# Side-chain replacements in a minibinder against an SMI1/KNR4 family protein

The target was an SMI1/KNR4 family protein from Gammaproteobacteria, or possibly one domain of it.

Target sequence: MNFEEFSKLIAEKKRSNPIWFQLEGDAPSSKEEIYQLEANIDAQLPDEYRQFVTKFGSGYFAFSAVYSPNPDSNFPLEKTNFNNQGIRKNYIIFSENGSGDHYGFQVSEKKCSSGVFFWDHELEEWHRTEYSNLFAFLASTALNNNE

Its binding site consisted mostly of loops. It included a hydrophobic patch (I19, W20, L23, Y60 and F63), the aromatic F75 and acidic E96, a run of small residues (G98, S99 and G100), and a polar tail (N144 to E147).

Starting binder sequence: LSEALFERIRRFLERRGLSGPIDPRAASPDDFIEAFLRALDEIEAANGGSNVDTDPARSKLAILRDNAAALSPQDVADTLLIVITLIARAKHRR

This is the structural model for those sequences.
Amino acid sequence: MNFEEFSKLIAEKKRSNPIWFQLEGDAPSSKEEIYQLEANIDAQLPDEYRQFVTKFGSGYFAFSAVYSPNPDSNFPLEKTNFNNQGIRKNYIIFSENGSGDHYGFQVSEKKCSSGVFFWDHELEEWHRTEYSNLFAFLASTALNNNE
Amino acid sequence: LSEALFERIRRFLERRGLSGPIDPRAASPDDFIEAFLRALDEIEAANGGSNVDTDPARSKLAILRDNAAALSPQDVADTLLIVITLIARAKHRR
């Protein structure tokens, strides 16, 4: 799913299900905040993550949460990854579910790939998901109330 | 609430690991609201009392309690689903 398709989906869901968006998320991030975050975690985040937080913000997002470049967020990406070094390894954690599991981007040569991986807290393993990027992930997990 | 809407709420509770603190046989929105408030109190008690992460859920429950008669059944259900998500995250972020 590309940025244009995802942006249209958000607009449609905001019209049809405005209650899903009543939780206030973090303000859209500046390019400087993203640059500082990437320097601090020593990795480049996917383009889809940069596009999302620049346009839509971070934190609470419908039924999901997107970890934030803002260190004062309820969902700070840097601090969360620092506190989960044993899970993280070759991944950057960017979201969670309400069941103790995590979602991450795989890191190679200090660059995240766009594909979404799942950390199963019972198996203690990372597995590739069907989600090719952040937008596919959010369309399925955030912009969906039970499917 | 319709039977279909109750089933969606119940499935959401189970997927979030909350079926234990909330009676799935609760029949009214007020019963769910009271059960959710009790669950939030238990989460705060388990985390030493100063738990700011429960404030969004409590705020949504208060709005729902004050306005349930004016909301459509679908809007009530969607509000409860959002609250379940907030409770689940509060439980796991400690």

This 94-residue minibinder met the target mainly through helix 4, with further contacts from helices 1 and 3. Each variant was made from the best design so far and compared with it. All structures and changes in binding were computed, not measured.

## Variant 1: L81S

Grafting L81S onto the starting design greatly loosened its predicted grip on the target. Binder L81, in helix 4, had rested against target F63 and N145, whereas the variant could not be placed reliably. Serine was probably too small and polar to cover the aromatic ring. The starting design was retained.

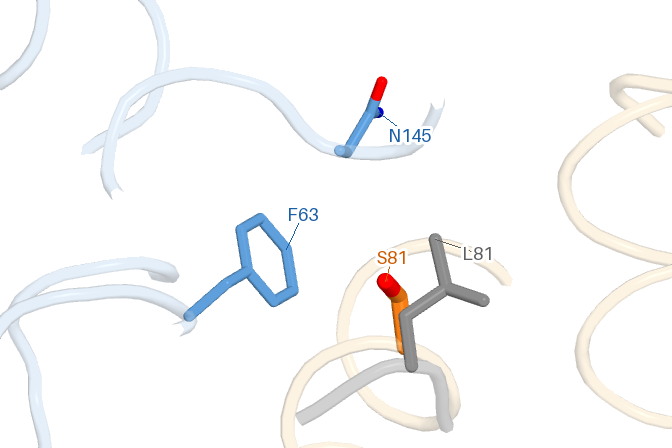
L81S laid onto the earlier pose, with the old side chain gray, the new one orange, and target F63 and N145 blue. Each close-up shows one of several predicted models, with close polar atoms joined by dashes; the text follows the consensus of the predictions, so the two can differ.

## Variant 2: R89I/R93G

With R89I/R93G, predicted binding worsened sharply. In helix 4, R89 had formed a salt bridge with target E96, R93 had hydrogen-bonded to the backbone of target N74, and both had leaned on target F75. Neither new residue could supply those polar side-chain contacts, which may explain why no dependable pose emerged. The pair was discarded, its separate effects unresolved.

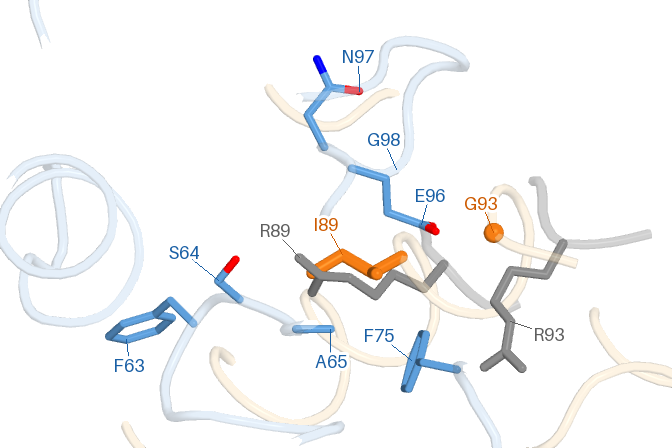
R89I/R93G with target F63, S64, A65, F75, E96, N97 and G98.

## Variant 3: L81R

When L81R was tried, modelled binding dropped steeply. The leucine that had contacted target F63 and N145 gave way to a long, charged side chain, and the binding mode became uncertain. Together with the serine result, this suggested that the position needed nonpolar character rather than bulk alone. L81 stayed.

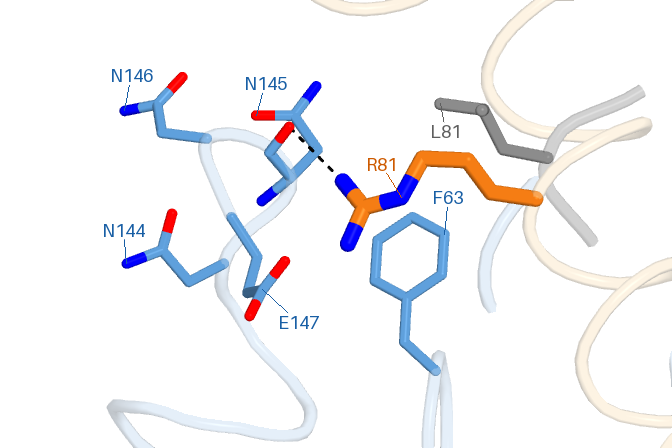
L81R with target F63 and N144 to E147.

## Variant 4: H92Y

Introducing H92Y improved the binder's predicted grip. H92, near the end of helix 4, had lain across target G98, S99 and G100 and hydrogen-bonded to the G98 backbone. Tyrosine gave up that bond but still covered G98 and S99, and its broader ring may have suited the flat backbone surface that glycine leaves exposed.

Elsewhere, binder I82 reached target I19, and binder R89 gained packing and a hydrogen bond with target Y60. This variant became the best design so far.

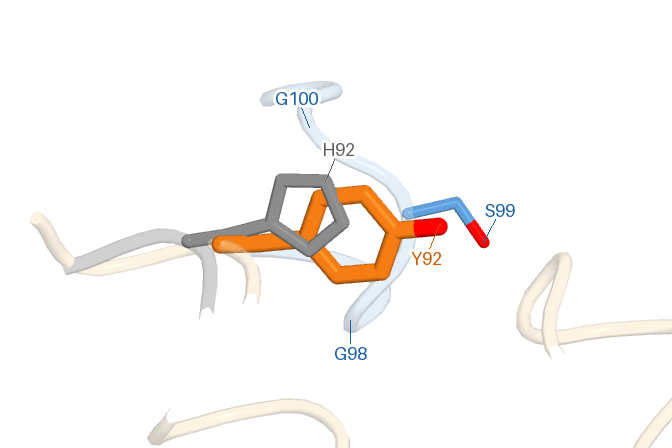
H92Y with target G98, S99 and G100.

## Variant 5: T85I

The computed consequence of T85I was better binding. T85, in helix 4, had contacted target L23 and F63; isoleucine kept both and added target Y60. Both side chains are β-branched, but isoleucine is larger and lacks a hydroxyl, which probably made it a better match for the hydrophobic patch.

Binder D78 gained a hydrogen bond to target N145, and binder R89 traded its bond to target Y60 for a salt bridge with E96. Binder R15 lost its backbone hydrogen bond to target S99, and binder I82 left target I19. T85I was carried forward with H92Y.

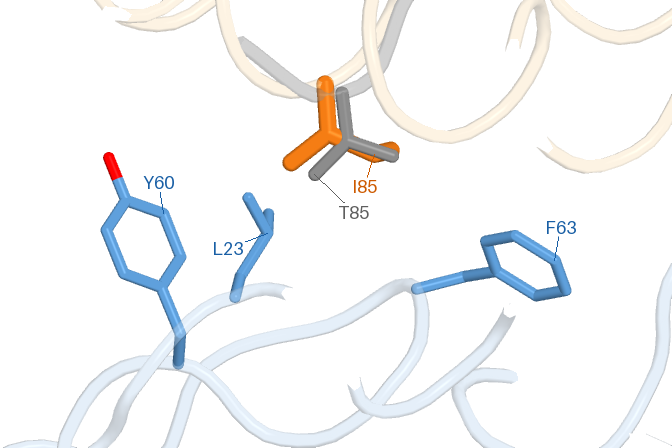
T85I with target L23, Y60 and F63.

## Variant 6: R89Q

R89Q was tried, and binding fell markedly in the model. Binder R89 had paired with target E96, lain against F75 and hydrogen-bonded to the N74 backbone. With the shorter, neutral glutamine, no trustworthy pose was found, suggesting that polarity could not substitute for arginine's charge and reach. R89 was retained.

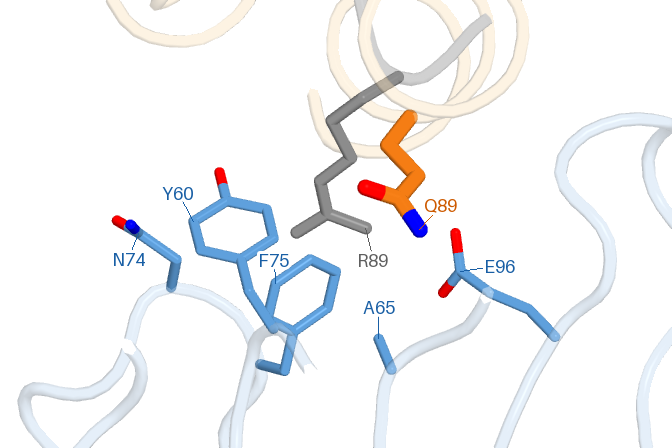
R89Q with target Y60, A65, N74, F75 and E96.

## Variant 7: R8E/D75L

Grafting R8E/D75L onto the best design so far severely weakened its predicted hold. R8, in helix 1, had touched target N145, and D75, in helix 4, had touched target I19. The variant's placement was too uncertain to assign new contacts. Glutamate might have been repelled by the target's nearby E147, but neither replacement was tested alone, and neither was kept.

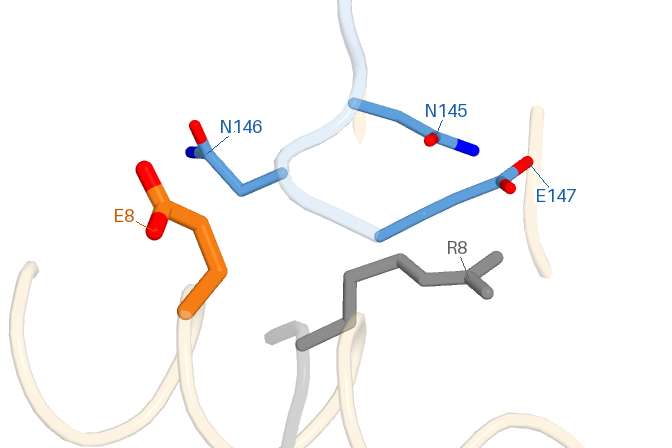
R8E laid onto the earlier pose, with target N145, N146 and E147.

## Variant 8: F12Q

For F12Q, the prediction was that binding worsened. F12, in helix 1, had sat against target F63 and N145, while glutamine only grazed target N146. Losing the contact between two aromatic rings was the likely cost, and F12 remained.

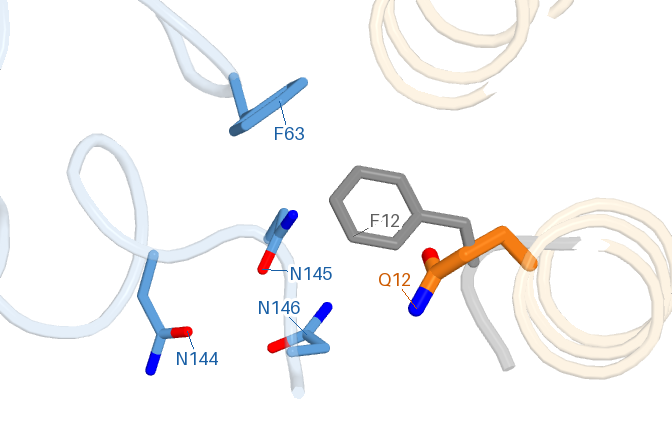
F12Q with target F63, N144, N145 and N146.

## Variant 9: I82M/R89E

When I82M/R89E was tried, computed binding dropped sharply. In helix 4, methionine preserved isoleucine's contacts with target W20, L23 and F63. E89 stayed against target F75 and packed and hydrogen-bonded with target Y60, but lacked arginine's links to E96 and the N74 backbone. Binder F12 and A88 also lost contact with target N145 and G98, respectively.

Placing an acid near target E96 was a plausible cause, consistent with the earlier replacements of R89, although methionine could have contributed. The pair was dropped.

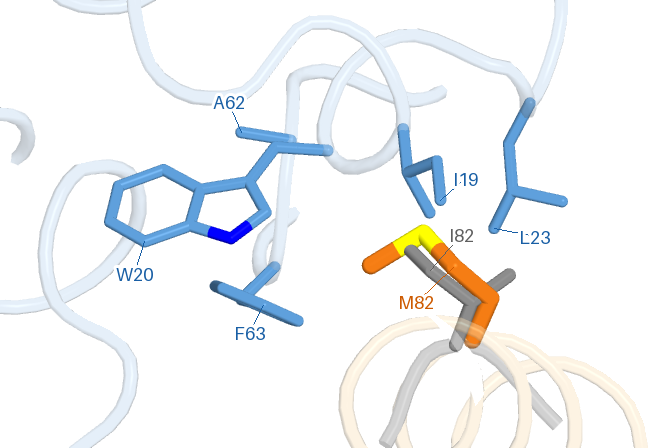
I82M with target I19, W20, L23, A62 and F63.

## Variant 10: V52P/I63D

Adding V52P/I63D tightened the predicted grip on the target. V52, in a binder loop, had made no consistent contact, whereas P52 rested on target N74 and formed a backbone hydrogen bond with target Y60. Position 63, in helix 3, had no lasting target contact before or after. Proline may have stiffened the loop in a useful shape, but its effect was not isolated.

In helix 1, binder R16 gained hydrogen bonds to target N146 and the backbones of T141 and N144. Binder D78 and R89 lost their bonds to target N145 and N74, respectively, and binder I85 left target L23. Both replacements were carried forward.

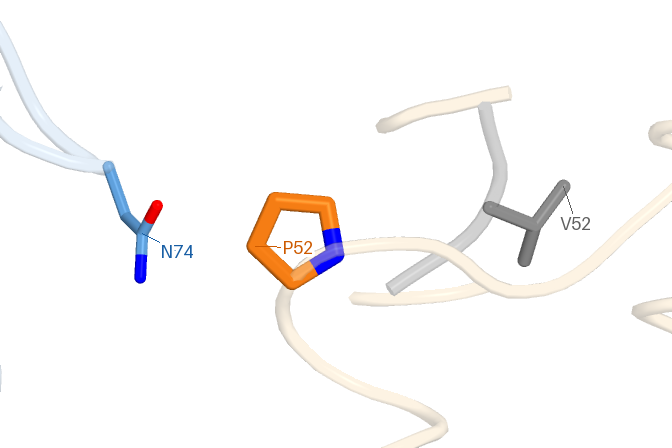
V52P with target N74, the old binder laid onto the new pose.

## Variant 11: A88G

With A88G, expected binding worsened. A88, in helix 4, had fitted against target G98, which glycine scarcely reached. Among other shifts, binder L18 gained contact with target N97, while binder I85 lost target F63. Removing the methyl group may have both left a gap and made the helix less stable. A88 was kept.

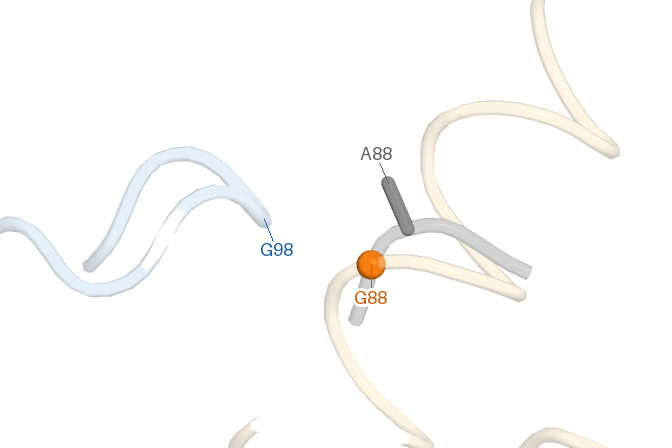
A88G with target G98.

## Variant 12: L81S

L81S was tried again, now on the best design so far, and modelled binding fell steeply. Binder L81 had packed against target F63, but serine merely brushed it. Binder D78 gained a bond to target N145 while losing N17 and I19, and binder L18 lost target S99. The accumulated replacements apparently had not relieved the need for a hydrophobic residue here, and L81 stayed.

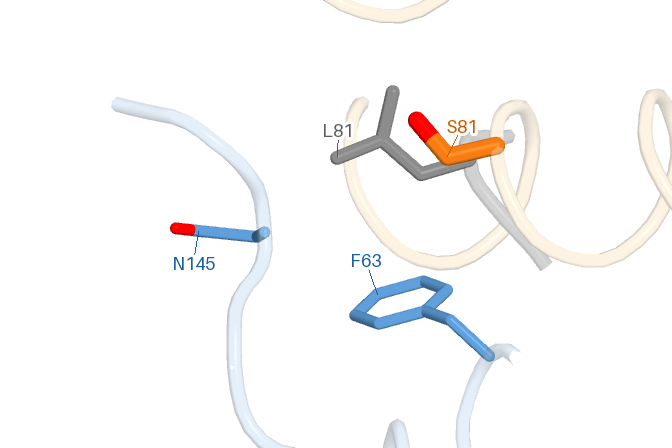
L81S with target F63 and N145.

## Variant 13: I82L

Grafting I82L onto the best design so far loosened its predicted grip. Leucine kept target L23 and F63 but exchanged W20 for I19. Binder I85 picked up target L23 and Y60, yet F12, R15 and R16 in helix 1 lost contacts with target N145, N146 and T141, respectively. Moving the side chain's branch point may have altered how the whole binder sat. I82 was retained.

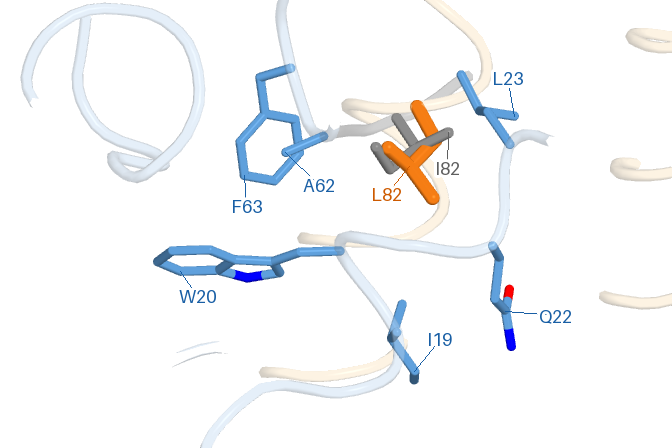
I82L with target I19, W20, Q22, L23, A62 and F63.

## Variant 14: A69E/I85L

For A69E/I85L, predicted binding held about level. Position 69, in helix 3, made no persistent target contact with either side chain, and L85 met target F63 as isoleucine had. Binder R16 and D78 gained hydrogen bonds to the target's F63 backbone and N145, respectively, while binder I82 lost target W20. Position 85 seemed to accept either aliphatic residue, at least in this pairing, but the variant was not adopted.

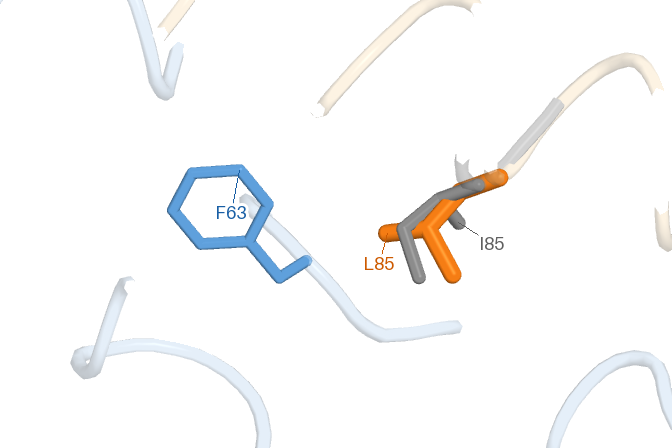
I85L with target F63.

## Variant 15: A77N/T79I

When A77N/T79I was tried, binding dropped according to the model. In helix 4, position 77 remained without a stable target contact, while I79 packed against target I19, which threonine had only skimmed. That closer contact did not explain the decline. Elsewhere, binder P52, D78 and R89 lost interactions with target N74, N17 and E96, respectively. The pair was set aside.

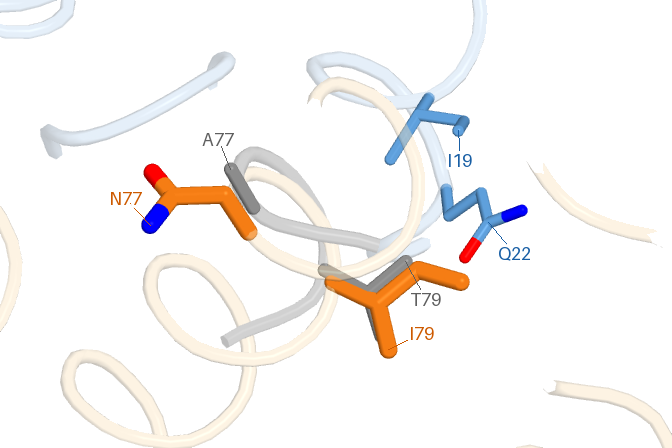
A77N/T79I with target I19 and Q22.

## Variant 16: T79I

Introducing T79I alone greatly loosened the predicted grip. Isoleucine again pressed on target I19, and the binder shifted position. Binder I85 and R89 gained contacts with target Y60 and N74, respectively, but binder R15 lost target N146 and binder R16 lost its bonds to the target's T141 and N144 backbones. The extra bulk may have levered helix 1 away from the target's tail. Why the decline was milder with A77N was unclear. T79 was kept.

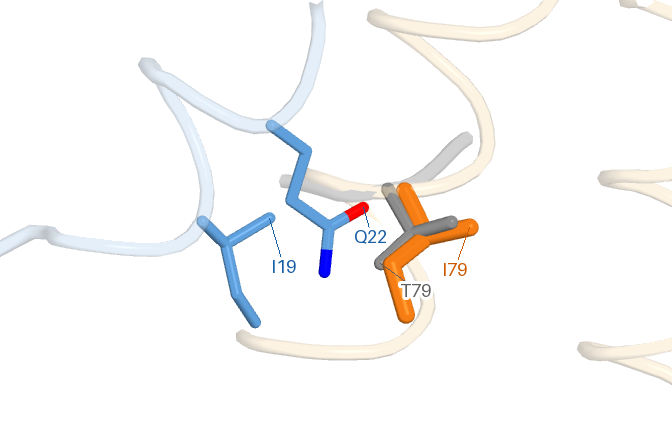
T79I with target I19 and Q22.

## The final design: V52P/I63D/T85I/H92Y

The best design overall was variant 10. It was predicted to bind far better than the starting design, and its interface was modelled with confidence.

Final binder sequence: LSEALFERIRRFLERRGLSGPIDPRAASPDDFIEAFLRALDEIEAANGGSNPDTDPARSKLADLRDNAAALSPQDVADTLLIVIILIARAKYRR

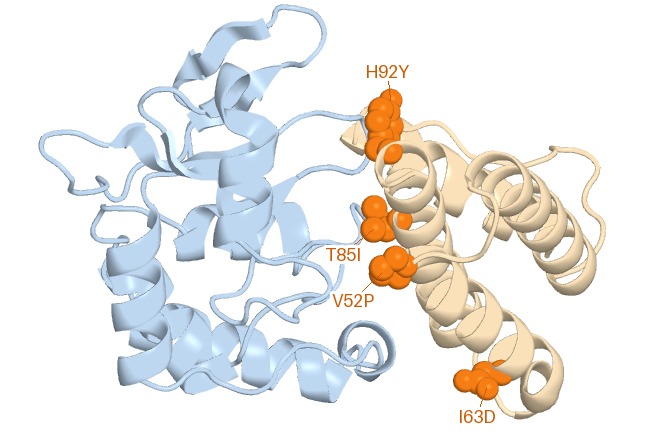
The final complex, with the target pale blue, the binder pale orange and the side chains that differ from the start as orange spheres.

## What the predictions favored

The predictions favored a hydrophobic binder face against target W20, L23, Y60 and F63, built from L81, I82, I85 and L86 in helix 4 and the aromatic F12 in helix 1. They also favored arginine at binder position 89, opposite target E96 and F75, and binder A88 and Y92 against the target's G98 loop. Around this core, binder R16 hydrogen-bonded to the target's tail, binder D78 to target N17 and W20, and binder P52, introduced together with D63, to target Y60.

The changes to avoid, by the same predictions, were polar or charged residues at binder positions 12 and 81, loss of arginine at 89, glycine at 88 and the R8E/D75L pair. Hydrophobicity was not sufficient on its own: isoleucine was favored over threonine at 85 but disfavored at 79, and even leucine was a poorer choice than isoleucine at 82.